The starting design is a 116-residue nanobody set against an MmcQ/YjbR family DNA-binding protein from Phenylobacterium.

Target: MVTPDNLRHLALLLPETQEGDDHGKPAFLVGKKIFCTLSEEAAVVRLAAEDQHNLLEDGVIEAIPGYWGRKGWTRVHLPAADEARVKTLPRLAWDGVAPKRIPRP

Starting nanobody: EVQLVESGGGLVQPGRSLTLSCAASGFSVSTSATGWYRQAPGKQRELVAAIFPEDIDYADSVKGRFTISRDNAKNSIYLQMNSLRPEDTALYYCAAKDLTDGKSYWGQGTQVTVSS

Computed backbone of the complex, before any changes:
Amino acid sequence: MVTPDNLRHLALLLPETQEGDDHGKPAFLVGKKIFCTLSEEAAVVRLAAEDQHNLLEDGVIEAIPGYWGRKGWTRVHLPAADEARVKTLPRLAWDGVAPKRIPRP
Amino acid sequence: EVQLVESGGGLVQPGRSLTLSCAASGFSVSTSATGWYRQAPGKQRELVAAIFPEDIDYADSVKGRFTISRDNAKNSIYLQMNSLRPEDTALYYCAAKDLTDGKSYWGQGTQVTVSS
């Protein structure tokens, strides 16, 4: 099972990533753009439309309802999600917002 | 405690401008999803503009006329409304959303009336 601390560690390994705060929860930014937020049981990641579509899984990985979901914001239920799949999400989200000048790891 | 306090509404003639302000407390506007919604009589509340940090979007009906902005030092968001039309008449709400737990926070609203 992936913990919020595991995902925080993975996010902070990404180039030029900074940790901020969103309503008392960790938020991760690159180039002043948030790509991930975390709580005890959930991660929210901003995904490109194709990635979001391909990763949806009822009850596990779901688009945020409404406007924010249409922008790519996706909620992941950490207790239920496949570990290997979830561990790829911070990099996928980071890649979609990081400035092009930053080399991709 | 999250609080959102709107101001700046009023009665204006068509074609004029108005600026709405929203002072936020209990969270930082610099890293949070925020926006403006409006509700006209007999209609559902609709999104007008949203900002999250660098993502900005507008309803089609206000594009080119309204501008959302943020002042991180004052922890406030604004809506500059230009070329106002009678159909912009509505109660305007400042809102914030915690995307992680799904909670939404609303101000009490400020009335904008566009009338001759």

Residues are numbered sequentially along each chain, not by an antibody scheme. The binder's CDR1 lies along the target loop D21 to H23. CDR2 rests on target I34, Y67, W68 and W73 and forms a salt bridge with R46. CDR3 shares those tryptophans and pairs two aspartates with target K25.

All structures and changes in binding here are predictions, not measurements. Each trial alters the template, meaning the best binder so far.

Q: In trial 1, is D98S likely to hurt the interaction?

A: Yes, predicted binding weakens. In CDR3, serine still touches target H23 but cannot keep the aspartate's salt bridge to K25. Binder D101 also loses its bridge to that lysine, and S32 its hydrogen bond to target D22. A new bond from binder T100 to D22 apparently does not compensate, and D98 stays.

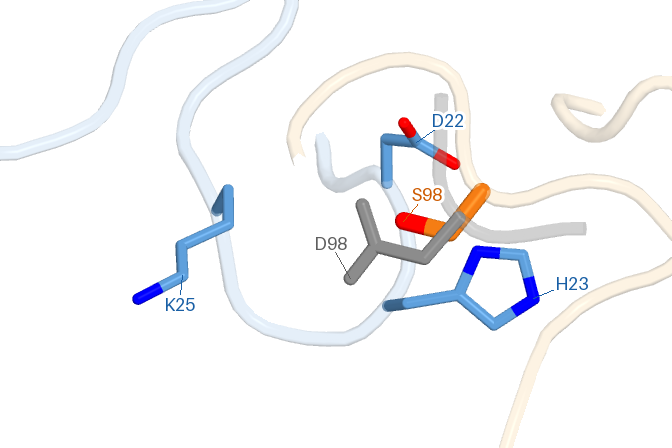
D98S beside target D22, H23 and K25, with the old side chain gray, the new one orange and target residues blue. Only one of the repeated predictions is pictured each time, with dashes for its possible hydrogen bonds; some don't hold up in repeat predictions, and the text doesn't count them.

Q: In trial 2, does the D57G variant lose predicted affinity?

A: No, computed affinity is about the same. The CDR2 aspartate rests against target Y67, whereas glycine hydrogen-bonds to it through the backbone. This side chain seems dispensable, but without a gain the template is unchanged.

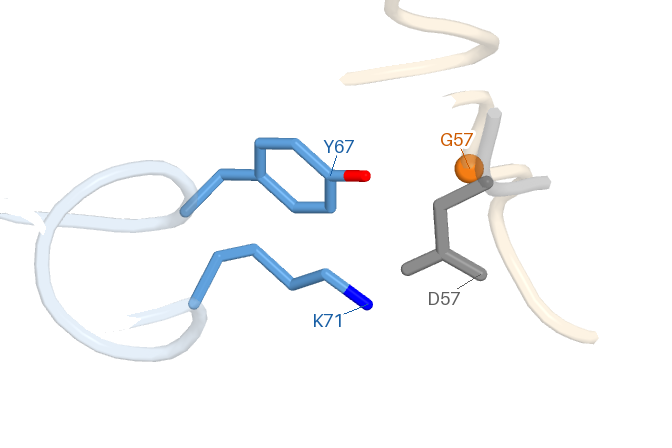
D57G with target Y67 and K71.

Q: In trial 3, is S32F a replacement I'd regret ordering?

A: Probably; modelled binding gets worse. The small CDR1 serine hydrogen-bonds to target D22, which a phenyl ring cannot do. The variant has no reliable pose, so its new contacts are unknown. S32 stays.

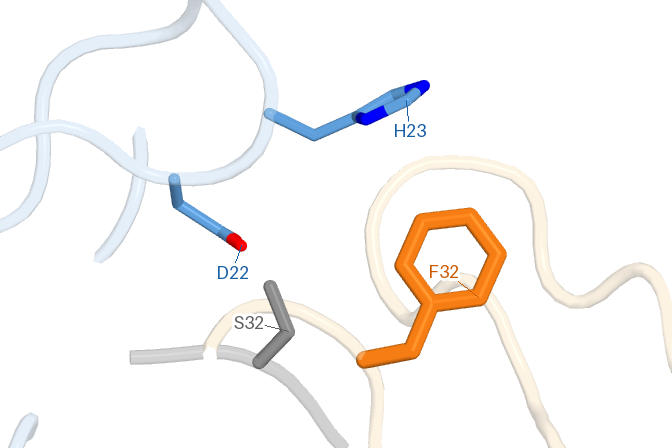
S32F with target D22 and H23.

Q: In trial 4, should I expect D101W to hurt the interaction?

A: Yes, it is predicted to hurt. Tryptophan removes a CDR3 charge that pairs with target K25. That is a plausible cause, although the variant cannot be placed with confidence. The template keeps D101.

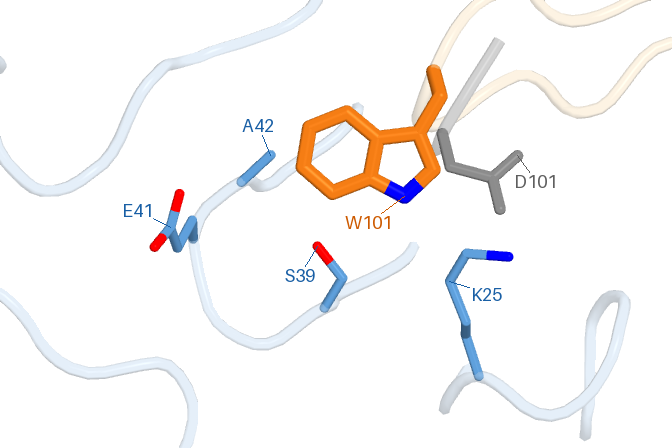
D101W with target K25, S39, E41 and A42.

Q: In trial 5, does S32Q cost any predicted affinity?

A: Yes, computed affinity falls, and serine is retained. Glutamine could in principle bond to target D22 as serine does, but no dependable pose emerges. With both a polar and a nonpolar replacement faring worse, size may be the issue in this template.

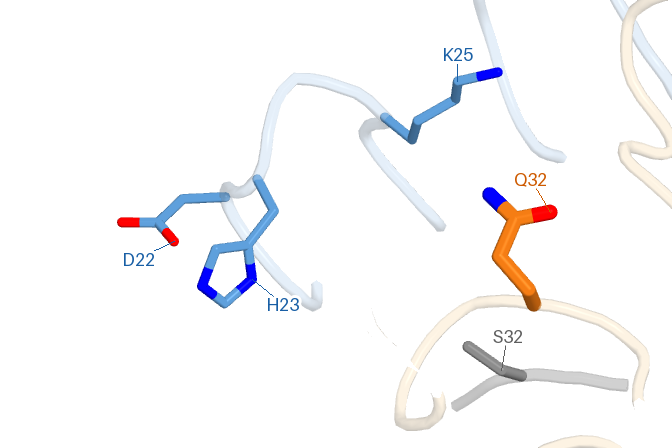
S32Q with target D22, H23 and K25.

Q: In trial 6, would I regret ordering L99G?

A: Probably; predicted binding gets far worse. This CDR3 leucine lies against target W68 and W73. Glycine offers those rings no side chain and may loosen the loop, though the resulting structure is uncertain. L99 stays.

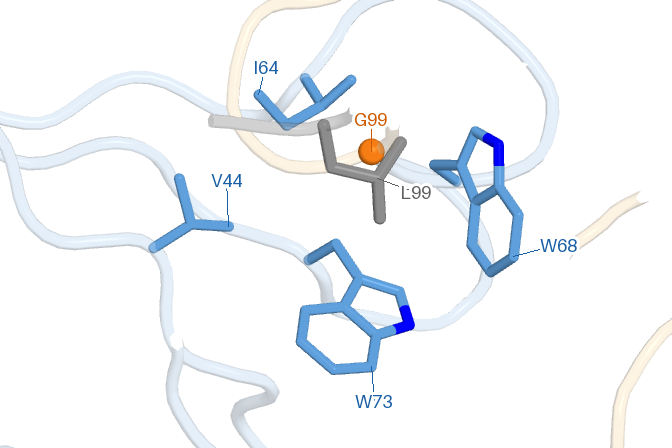
L99G with target V44, I64, W68 and W73.

Q: In trial 7, are A50F, F52V and D55S together likely to hurt?

A: Yes, modelled binding weakens, and none is kept. In the template's CDR2, A50 meets target Y67 and W68, F52 meets I34, W68 and W73, and D55 pairs with R46. The replacements redistribute bulk and remove a charge, but they yield no trustworthy pose, and their effects cannot be separated.

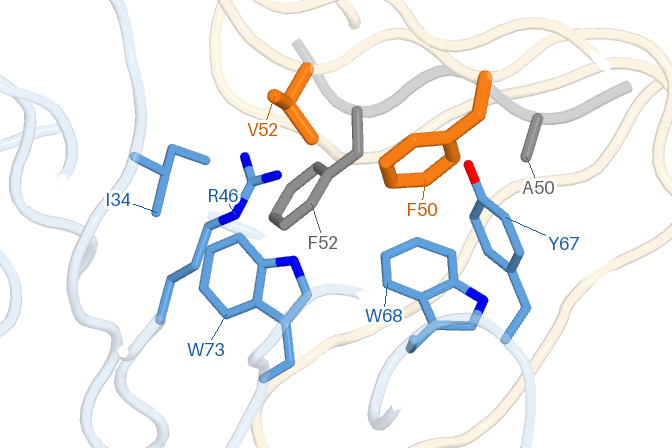
F52V and A50F with target I34, R46, Y67, W68 and W73.

Q: In trial 8, does the variant with L99I, T100A and D101Y lose predicted affinity?

A: Yes, the computed loss is large, so the template stands. Isoleucine reshapes the CDR3 side chain facing target W68 and W73, alanine lacks the hydroxyl to bond with T37, and tyrosine lacks the charge for K25. Any of these could matter, as the new contacts are unresolved.

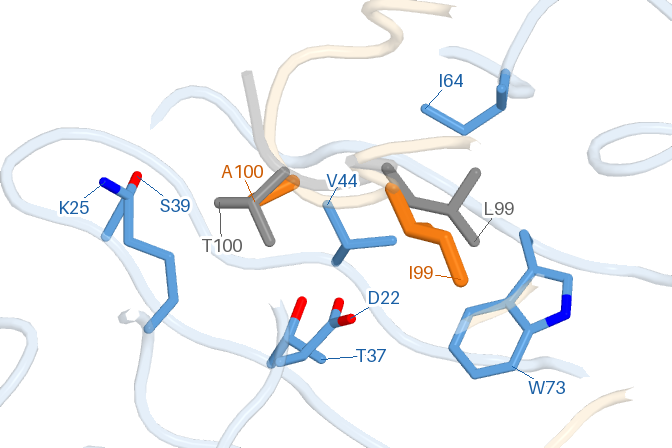
T100A and L99I with target residues including T37, S39, V44 and W73.

Q: In trial 9, is the set S32Y, D98S and L99F one I'd regret ordering?

A: Probably; binding is predicted to be much worse, and the set is dropped. The original residues engage target D22, K25 and the two tryptophans, respectively, while the variant has no clear placement. D98S is unfavorable alone, and added bulk at the other two positions may deepen the loss.

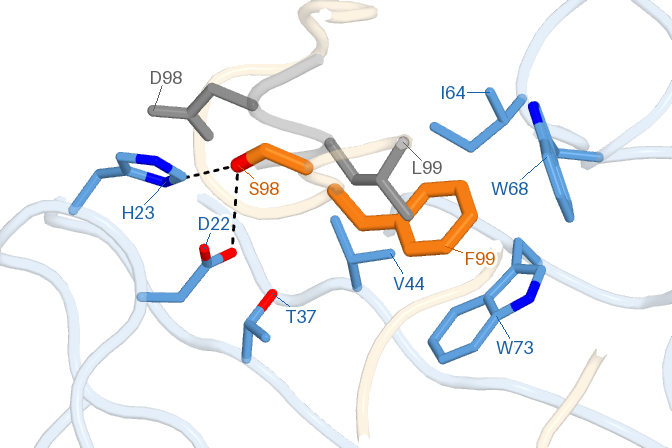
L99F and D98S with target residues including H23, V44, W68 and W73.

Q: In trial 10, is D98H likely to harm the interaction?

A: Yes, predicted binding declines. Histidine keeps contact with target H23 and adds a hydrogen bond to it, but gives up the K25 salt bridge. Binder T31 and S32 also lose their bonds to target D21 and D22. As with serine, the missing negative charge is a likely cause, and D98 remains.

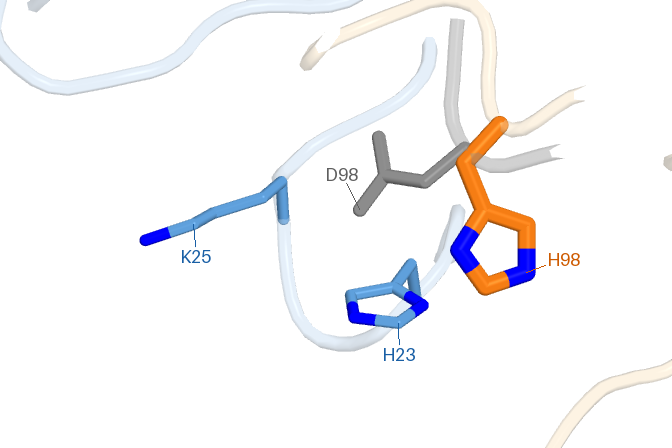
D98H with target H23 and K25.

Q: In trial 11, do D98L, L99W and Y105S lower predicted affinity?

A: Yes, computed affinity drops sharply, and none is adopted. These CDR3 replacements remove a charge facing target K25, enlarge the residue against W68 and W73, and take a ring away from H23. The pose is too uncertain to show which matters most.

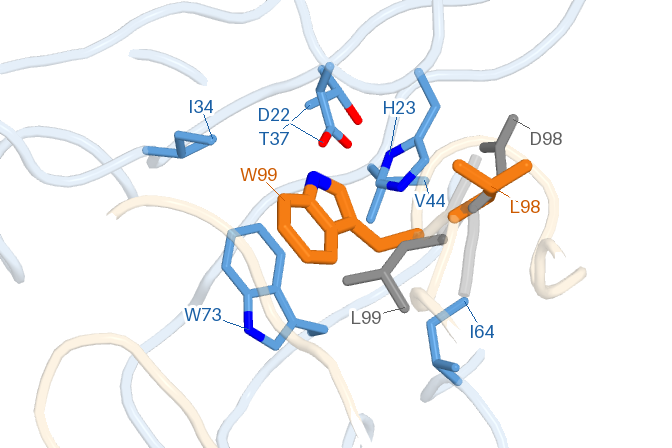
L99W and D98L with target residues including H23, V44, I64 and W73.

Q: In trial 12, would I regret ordering S30R, P53A and D57Q together?

A: No, predicted binding improves greatly, and all three enter the template. In CDR1, R30 brushes target L29 and I34, where serine had no steady contact. In CDR2, A53 keeps proline's contact with target I34 and adds W73, while Q57 stays on Y67.

The whole binder shifts. Its D55 now lies against target W68 and K71, and its T31 against A27, while CDR1 gives up the hydrogen bonds to target D21 and D22 and the contact between binder F27 and target H23. Removing a rigid proline may let CDR2 settle better, but no trial isolates that replacement.

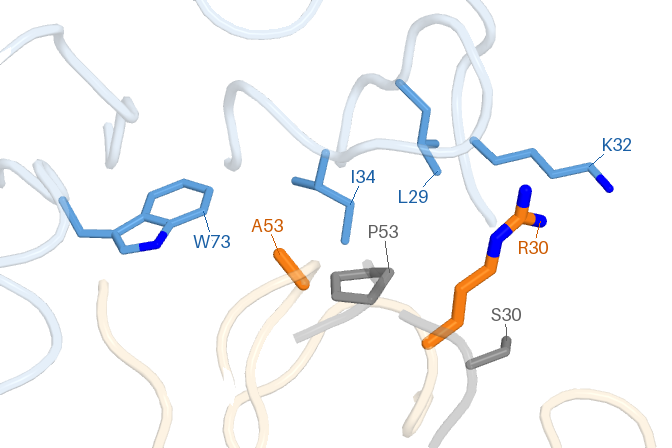
P53A and S30R with target L29, K32, I34 and W73.

Q: In trial 13, are G26Y, I56Y and T100Y likely to hurt the interaction?

A: Yes, the predicted harm is large, and none is carried forward. In CDR1, Y26 finds no steady partner, and in CDR2, Y56 keeps the backbone bond to target Y67. In CDR3, Y100 touches more of the target than threonine does, including A42 and A43, but loses the backbone bond to R75. Binder L99 also leaves target V44 and W68, suggesting that the ring gains contacts at its neighbor's expense.

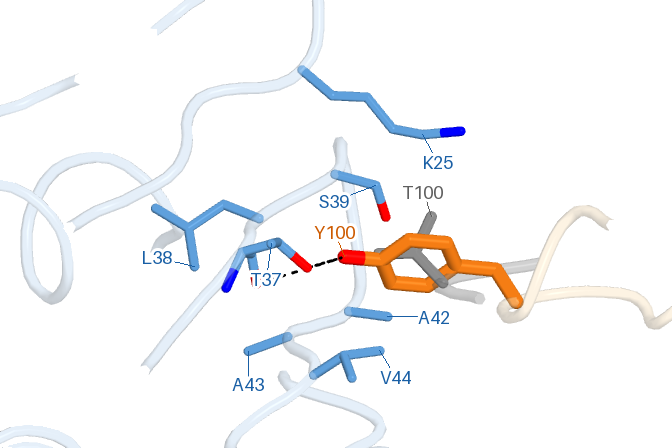
T100Y with target residues including K25, T37, S39, A42 and V44.

Q: In trial 14, does the G102E variant lose predicted affinity?

A: No, it gains computed affinity, and E102 joins the template. The CDR3 glycine only grazes target R75, whereas glutamate lies against it and forms a salt bridge. Binder D98 also gains packing against target K25, and D101 a salt bridge to it. Matching an acid to a nearby base probably explains the gain.

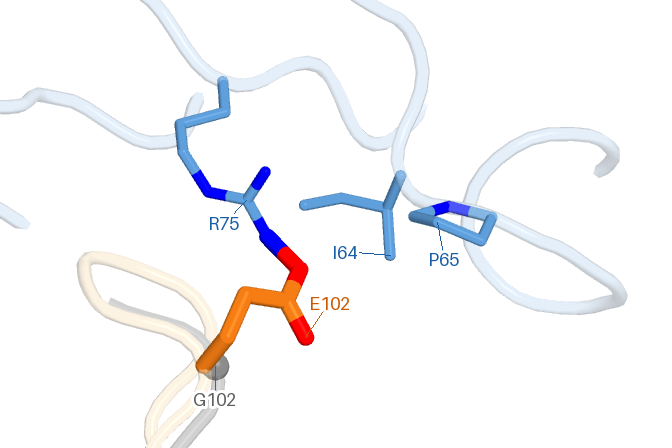
G102E with target I64, P65 and R75.

Q: In trial 15, is D55Y something I'd regret ordering?

A: Probably; modelled binding gets far worse. This CDR2 aspartate pairs with target R46, hydrogen-bonds to W73 and touches W68 and K71. A large neutral ring presumably cannot fill those roles, though its placement is uncertain. D55 stays.

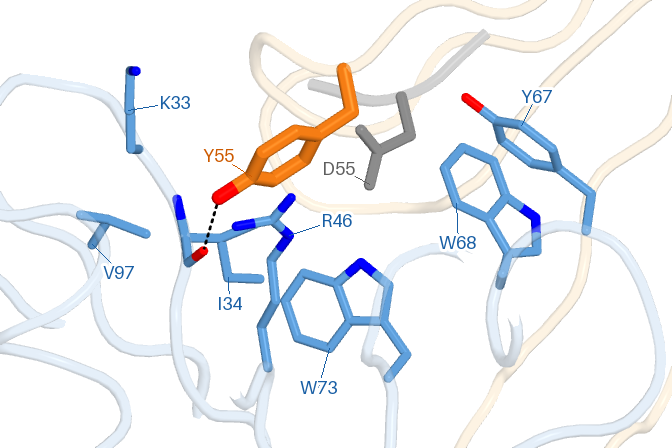
D55Y with target residues including R46, Y67, W68 and W73.

Q: In trial 16, should I expect S28D, R30Y and F52I to hurt?

A: Yes, predicted binding is much weaker, so the template stands. In CDR1, D28 trades serine's contact with target D22 for a glancing one with D21, and Y30 remains peripheral. In CDR2, I52 still meets target W68 and W73. Although CDR1 gains contacts elsewhere, binder A33, D98 and L99 lose packing against target W68, K25 and I64, respectively. Repulsion between acids or loss of the phenyl ring could contribute, but the contacts do not settle it.

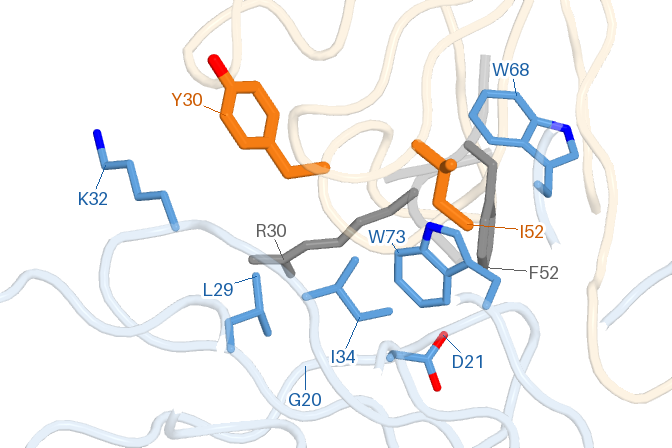
F52I and R30Y with target residues including L29, I34, W68 and W73.

Q: In trial 17, does the variant with S28R, A53K and D98G lose predicted affinity?

A: Yes, computed affinity falls steeply, and the set is discarded. Long, positive side chains replace small ones against target D22 and W73, and glycine removes a salt bridge to K25. Crowding and lost charge pairing are both plausible, with no reliable pose to confirm either.

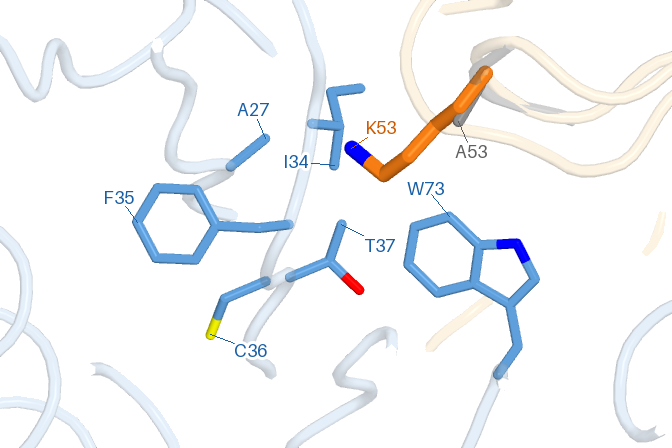
A53K, laid onto the template's pose, with target residues including I34, F35, T37 and W73.

Q: In trial 18, would I regret ordering D101F?

A: Probably; predicted binding gets far worse, and D101 stays. Phenylalanine touches target S39 instead of pairing with K25, while binder D98 and L99 lose packing against target K25 and V44, respectively. Together with D101W, this suggests that charge serves this CDR3 position better than aromatic bulk.

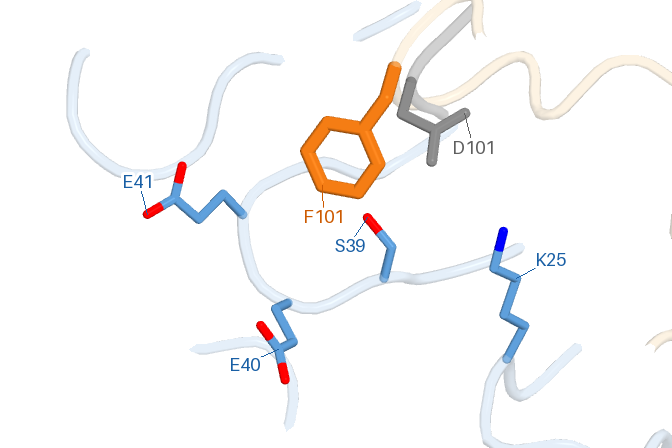
D101F with target K25, S39, E40 and E41.

The best design overall carries S30R, P53A, D57Q and G102E. It is predicted to bind far better than the start, with moderate confidence in the modelled interface.

Final nanobody: EVQLVESGGGLVQPGRSLTLSCAASGFSVRTSATGWYRQAPGKQRELVAAIFAEDIQYADSVKGRFTISRDNAKNSIYLQMNSLRPEDTALYYCAAKDLTDEKSYWGQGTQVTVSS

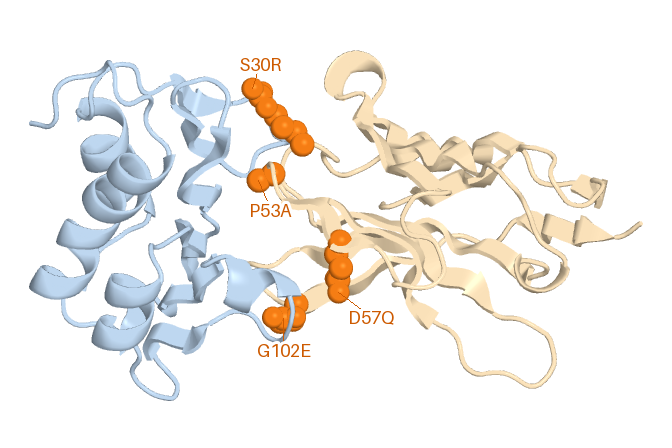
The final complex, with the target pale blue, the binder pale orange and side chains that differ from the start as orange spheres.

Against this target, the predictions favor a closely fitted nonpolar center flanked by acids. Binder A33, A50, F52, A53 and L99 cover the patch around target W68 and W73, with the leucine also reaching V44 and I64. Acidic side chains meet the target's bases: D55 pairs with R46, D98 and D101 with K25, and E102 with R75. A compact T100 fits against target S39 and V44, and the backbones of binder I56 and L99 bond to target Y67 and R75. Binder position 57 appears tolerant, and R30, A53 and Q57 are supported only as a group.

The predictions disfavor removing the acids at binder positions 55, 98 and 101, stripping the side chain from L99 and, at least in the starting pose, enlarging S32. Every variant that adds an aromatic ring fares worse, though often alongside other replacements, so the modelled site appears to reward matched charge and modest size over extra bulk.